Scientist: The target is a nuclease: MYEYQARLMNVVDGDTFDVTVDLGFRIHREIRLRLGGIDTHETHGVPKDSEEYQKGMEEKQFVETWFENVGPDEQEWPFVIRTEKTGKFGRYIAEVERKADGGILNDDLVTEFGDEIRYPE

The starting nanobody, numbered sequentially along its chain, is: QVQLQESGGGLVQPGGSLRLSCAASGSISSKNRMGWYRQTPGNQRELVATIFSSGIKVYADSLKGRFTISRENAENTVYLQMNSLKPEDTAIYYCKYAYVTRRGSLEEYWGQGTQVTVSS

Predicted starting complex, target first:
């Protein structure tokens, strides 16, 4: 289990984000994360009038707002990521914590959207 | 159980405005979402807007800037302000209430629908 401070660069979809991580020693890295245990609906490569796209956009916008809720004093490293290893597709599998309130994105998504977005293990 | 009571639909001219409301009553979850979907004959119901009890708002891309969702948590009531209405907005608008049970199942409740007609 590795922990890194992080800030958001871009939300790709509800379970995939680009972040800058602080590795210490003034070394920063940009990586793409995949949320562990989560499989949101697709927003890429599906028709925009489809149920898949509509659900995916709802999930994505929820996550965008979640990342914005960083509190008044968080300026540089609002998040903590916890990861063990890369997935098979070269993405880091992670849990994302928000420092301002200790919220866990993986859990907050399940709370709001239910088992439909769980990734079976 | 949750009961939904919708109001505010009707006939309006292009460029006009309407405000829909939907009150939820019964066994209300503290963590829920309410929203509006719309449907035309022969088509699937499509998302218009959703608001979570936390205040997070989500809109269909095609409707950004014209429609605003809001809610009054104390009365479990959601509103949809529809401005600059176009004939293409003509549809039956359905209120939805949803929450996740302790077992992880998503429970959804739908209103009976209210007709919005945008015509000269």
């Amino acid at each position: 289990m590795y922990e890194y401070q992080a800030r958001l660069m871009n939300v790709v979809d509800g379970d995939t984000f680009d972040v800058t991580v602080d590795l210490g020693f003034r070394i920063h890295r940009e990586i793409r994360l995949r949320l562990g245990g989560i499989d949101t609906h697709e927003t890429h490569g599906v028709p925009k009038d489809s149920e898949e796209y509509q659900k995916g956009m709802e999930e994505k916008q929820f996550v965008e707002t979640w990342f914005e809720n960083v509190g008044p004093d968080e300026q540089e490293w609002p998040f903590v990521i916890r990861t063990e290893k890369t997935g098979k597709f070269g993405r880091y599998i992670a849990e994302v914590e928000r420092k301002a309130d200790g919220g866990i994105l993986n859990d907050d998504l399940v709370t709001e959207f239910g088992d439909e977005i769980r990734y079976p293990e | 159980q949750v009961q939904l009571q919708e109001s505010g639909g009707g006939l309006v001219q292009p460029g006009g405005s309407l405000r829909l409301s939907c009150a939820a009553s019964g066994s209300i979850s503290s963590k829920n979402r309410m929203g509006w979907y719309r449907q035309t004959p022969g088509n699937q119901r499509e998302l218009v807007a959703t608001i979570f009890s936390s205040g997070i708002k989500v809109y269909a891309d095609s409707l950004k800037g014209r429609f605003t969702i809001s809610r009054e948590n104390a009365e479990n009531t959601v509103y949809l302000q529809m401005n600059s209405l176009k004939p293409e907005d003509t549809a039956i608008y359905y209120c939805k209430y949803a929450y996740v049970t302790r077992r992880g199942s998503l429970e959804e409740y739908w209103g009976q629908g209210t007709q919005v007609t945008v015509s000269s």

Colleague: However plausible, the structures and binding effects here are predictions, not measurements.

Scientist: What does L106Y in the binder's CDR3 do?

Colleague: Predicted binding is weaker. Leucine only grazes target E116, and with tyrosine the binder cannot be placed reliably. So slight a contact does not explain the loss.

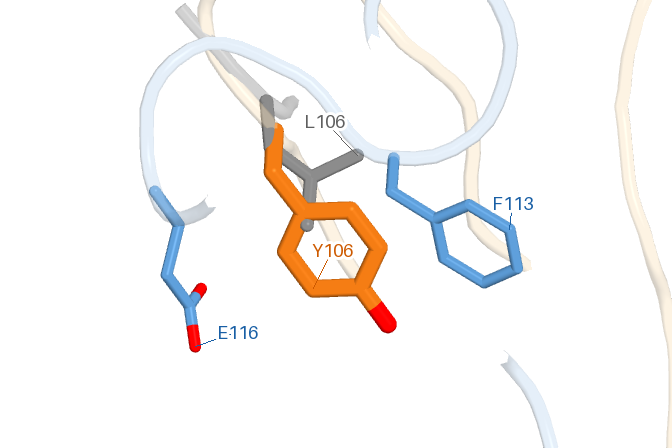
L106Y with target F113 and E116, showing the old side chain in gray, the new in orange and target residues in blue. Here and below, any dashes link polar atoms that lie close in one sampled model; a bond that most other predictions lack is treated as absent in the text.

Scientist: What about R33K+T50S+I56F, across CDR1 and CDR2?

Colleague: It comes out behind in the prediction. In the template, still the starting design, R33 hydrogen-bonds to the target's E112 backbone, T50 bonds to its E58, and I56 rests against its F62 and T65. The variant has no dependable pose, and any of the changes could be responsible.

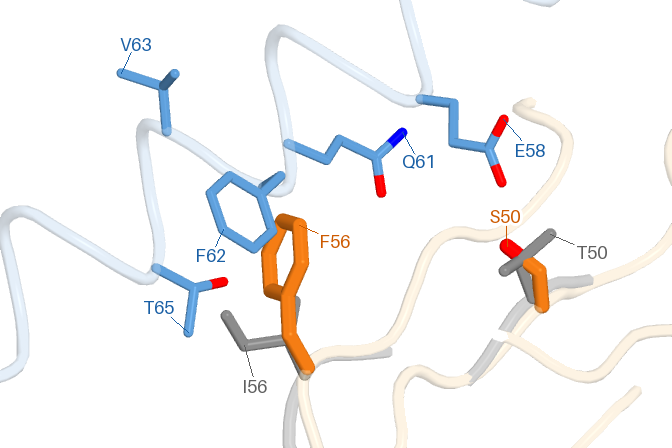
I56F+T50S laid onto the template's pose, with target E58, F62 and T65.

Scientist: And V58T, in CDR2?

Colleague: That is predicted to be deleterious. Binder V58 lies against target E58 and Q61, while threonine leaves the docking uncertain. The two side chains are similar in size, suggesting that the added hydroxyl is the problem.

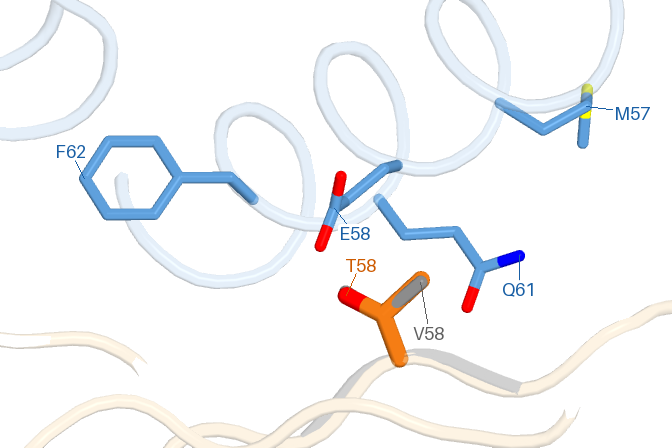
V58T laid onto the template's pose, with target E58, Q61 and F62.

Scientist: How does L106K fare?

Colleague: The modelled interface deteriorates. Lysine might seem a partner for target E116, which leucine brushes, but no credible pose emerges to support that pairing.

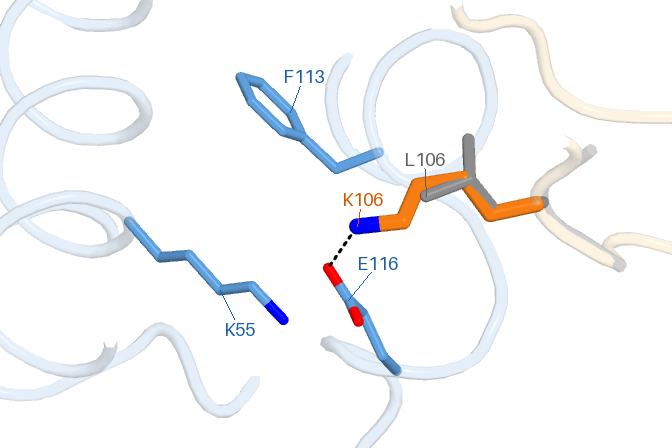
L106K with target K55, F113 and E116.

Scientist: What happens with I56N?

Colleague: Predicted binding weakens, and the binder's placement becomes unclear. Polar asparagine is probably a poor substitute for isoleucine against target T65 and the ring of F62.

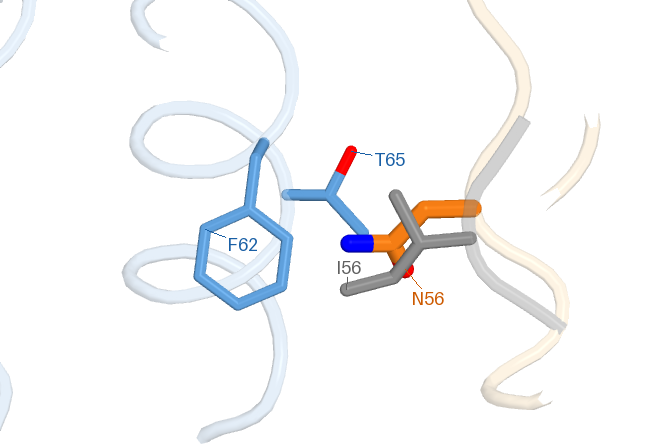
I56N with target F62 and T65.

Scientist: And R33H?

Colleague: The modelled interface improves greatly, making this the template. Histidine keeps arginine's hydrogen bond to the target's E112 backbone but gives up the packing against F113. Meanwhile, the backbones of binder S53 and S54 gain hydrogen bonds to E112. The shorter side chain may let CDR2 settle against that helix.

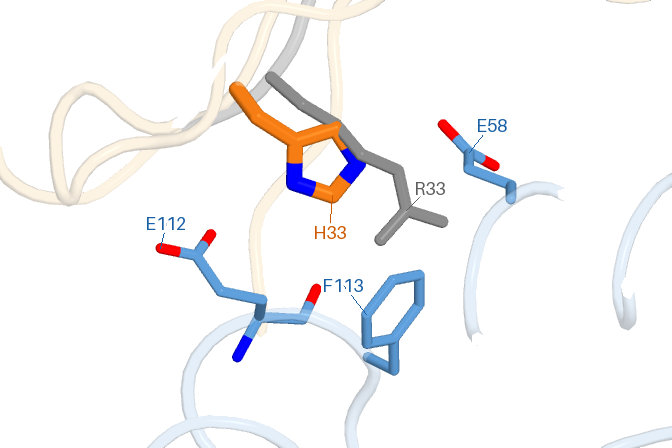
R33H with target E58, E112 and F113.

Scientist: What does F52H+R103N+G104Y do to this template?

Colleague: It falls far behind in the prediction, with no trustworthy pose. Binder F52 had nestled among target E58, F62, E112 and F113. In CDR3, R103 skimmed target D115, and G104 bonded to it backbone to backbone. A more polar ring or the loss of glycine's flexibility could each hurt, but the effects cannot be separated.

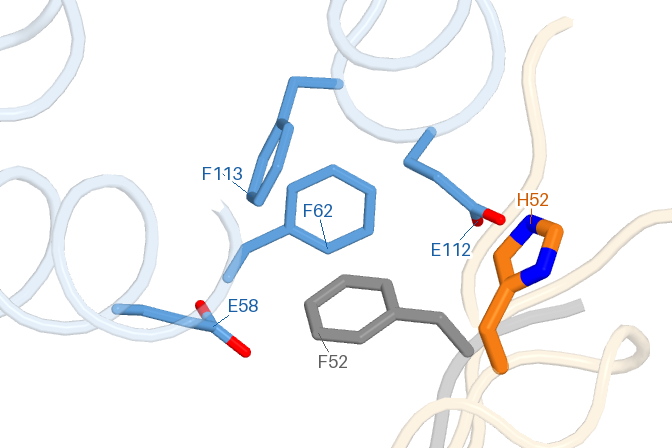
F52H laid onto the template's pose, with target E58, F62, E112 and F113.

Scientist: And V58E+R103H+G104T?

Colleague: Predicted binding is much weaker, and the docking is unresolved. Binder V58 had contacted target E58, Q61 and F62, so a glutamate there might repel the target's own. G104 is also replaced again, which leaves the cause open.

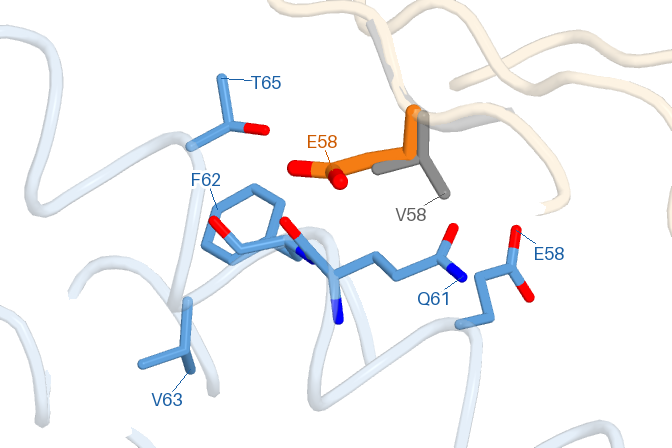
V58E laid onto the template's pose, with target E58, Q61 and F62.

Scientist: What of F52I+I56Y+L106Y?

Colleague: The combination is predicted to be harmful, and the binder moves elsewhere. Its F52 and I56 had covered the patch around target F62, with L106 grazing E112 and F113. Now I52 meets target E97, K99 and G102, Y56 hydrogen-bonds to target Q5, and Y106 lies against target G71, P72 and A100. The original side chains probably fit the helical patch better.

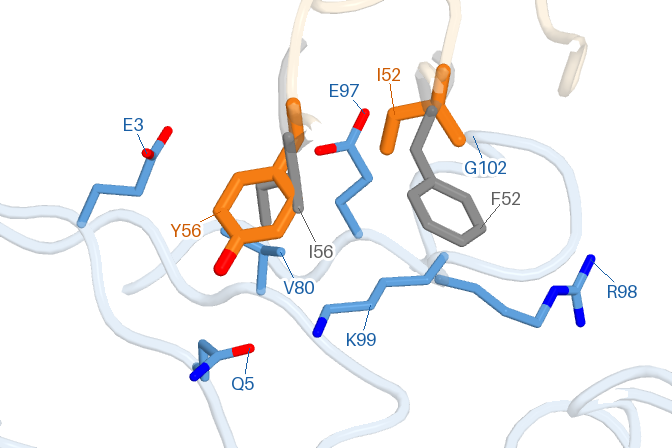
F52I+I56Y with the old binder laid onto the new pose, beside target Q5, V80, E97 and K99.

Scientist: How about S105R, in CDR3?

Colleague: The modelled interface deteriorates sharply. Serine has no steady contact with the target, yet with arginine the binder finds no convincing position. The contacts do not explain this.

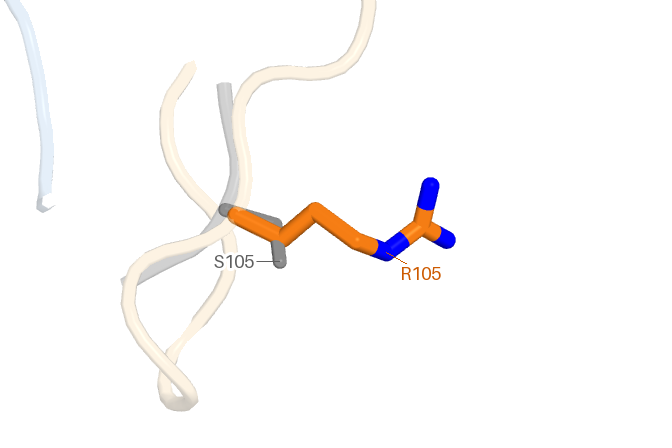
S105R laid onto the template's pose, with no target residue close enough to draw.

Scientist: And S53A+S54I+K57I, all in CDR2?

Colleague: Predicted binding is stronger, and all three join the template. A53 loses serine's side-chain hydrogen bond to target E112, but positions 53 and 54 keep their backbone bonds to it, and binder H33 gains one to its side chain. I54 adds packing against target F62 and D108, while position 57 still only brushes target T65. The added nonpolar contact is a plausible cause, though no variant isolates it.

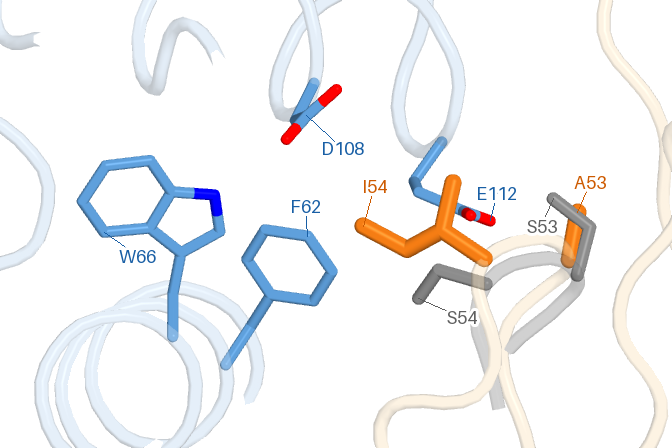
S54I+S53A with target F62, W66, D108 and E112.

Scientist: What does Y59R do?

Colleague: It is predicted to be neutral, so the template keeps tyrosine. Either residue makes only glancing contact with target Q61, so the side chain seems to matter little.

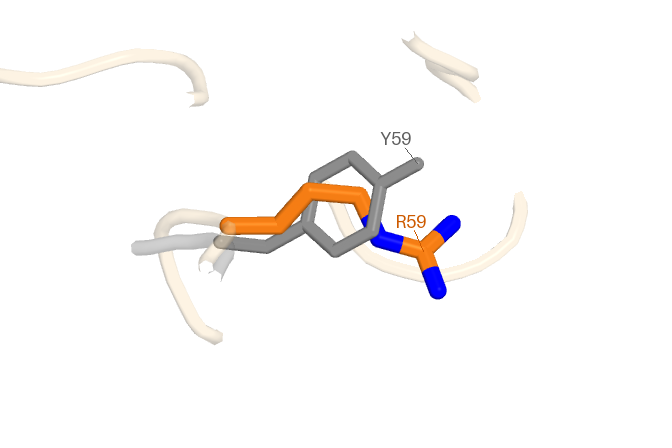
Y59R, with no target residue close enough to draw.

Scientist: And V58I?

Colleague: This comes out ahead in the prediction and becomes the template. Valine lay against target Q61 and F62, whereas isoleucine meets Q61 and E58. Binder Y37, in the framework, gains packing against target E58, and the binder's Y59 backbone bonds to Q61. In exchange, binder T50 loses its hydrogen bond to E58 and F52 its packing there. One extra carbon apparently adjusts the fit along this helix while keeping the position nonpolar.

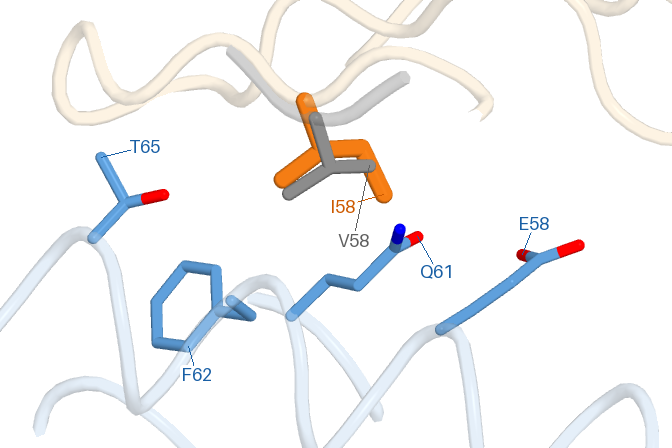
V58I with target E58, Q61, F62 and T65.

Scientist: How does L106Y fare on this template?

Colleague: Here it is predicted to be harmless, but it is not carried forward. Leucine skims target E112 and F113, and tyrosine rests against F113 without evident benefit. The same change hurt the starting design, so its effect seems to depend on the surrounding interface.

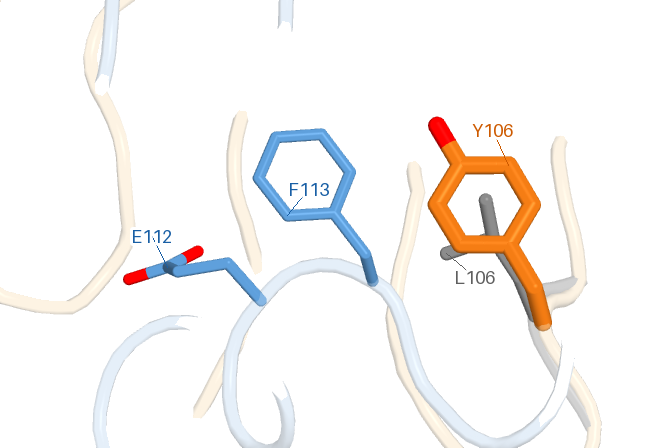
L106Y with target E112 and F113.

Scientist: What about H33R+A53T+I54S?

Colleague: Predicted binding is far weaker, with no reliable pose. All three template residues hydrogen-bond to target E112, and I54 also covers target F62 and D108. Restoring arginine and serine while adding a branched threonine probably disrupts that cluster, though each change's share is unknown.

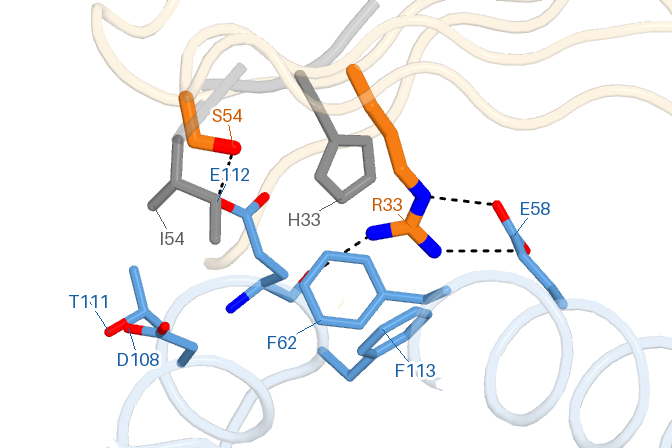
H33R+I54S with target F62, D108, E112 and F113.

Scientist: And F52Y+I56L+R103I?

Colleague: It comes out behind in the prediction. Y52 keeps phenylalanine's packing and adds a hydrogen bond to target E58. L56 retains target F62, T65 and W66 and reaches N69, while position 103 still just grazes target D115. However, binder Y37 loses its hydrogen bond and packing with E58, and binder I58 shifts from E58 toward F62 and T65. The new hydroxyl may displace better partners of that glutamate, but it is not tested alone.

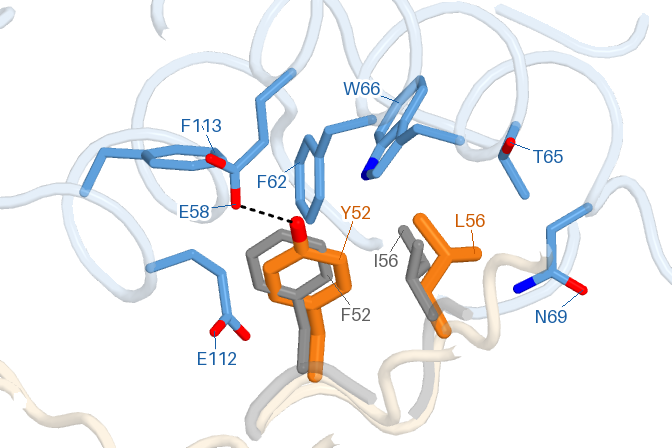
I56L+F52Y with target E58, F62, T65, W66 and N69.

Scientist: Which design is best overall?

Colleague: The one carrying R33H+S53A+S54I+K57I+V58I, with a confidently modelled interface and far stronger predicted binding than the start: QVQLQESGGGLVQPGGSLRLSCAASGSISSKNHMGWYRQTPGNQRELVATIFAIGIIIYADSLKGRFTISRENAENTVYLQMNSLKPEDTAIYYCKYAYVTRRGSLEEYWGQGTQVTVSS

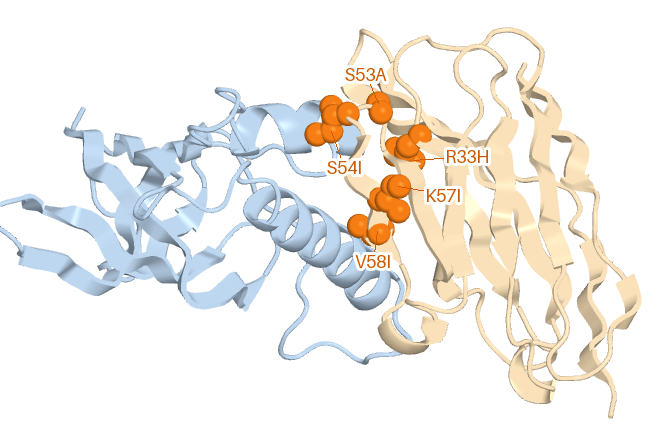
The whole final complex, with the target pale blue, the binder pale orange and side chains that differ from the start as orange spheres.

Scientist: So what does this target want from a binder?

Colleague: The predictions favor nonpolar packing on the helical surface around target F62, bordered by hydrogen bonds. Binder F52 supplies an aromatic ring, and I54, I56 and I58 supply branched aliphatic side chains. Histidine is preferred to arginine at binder position 33, where it joins the backbones of 53 and 54 in holding target E112.

Around that core, framework Y37 and L47 engage target E58, and binder Q44 bonds to target Q54. In CDR3, V100 rests against target F113 and G114, and G104 pairs with the target's D115 backbone.

The predictions disfavor polar replacements at binder positions 56 and 58 and arginine at 105, and show no gain from tyrosine or lysine at 106. Keeping F52 and G104 also looks prudent, although both are replaced only alongside other changes.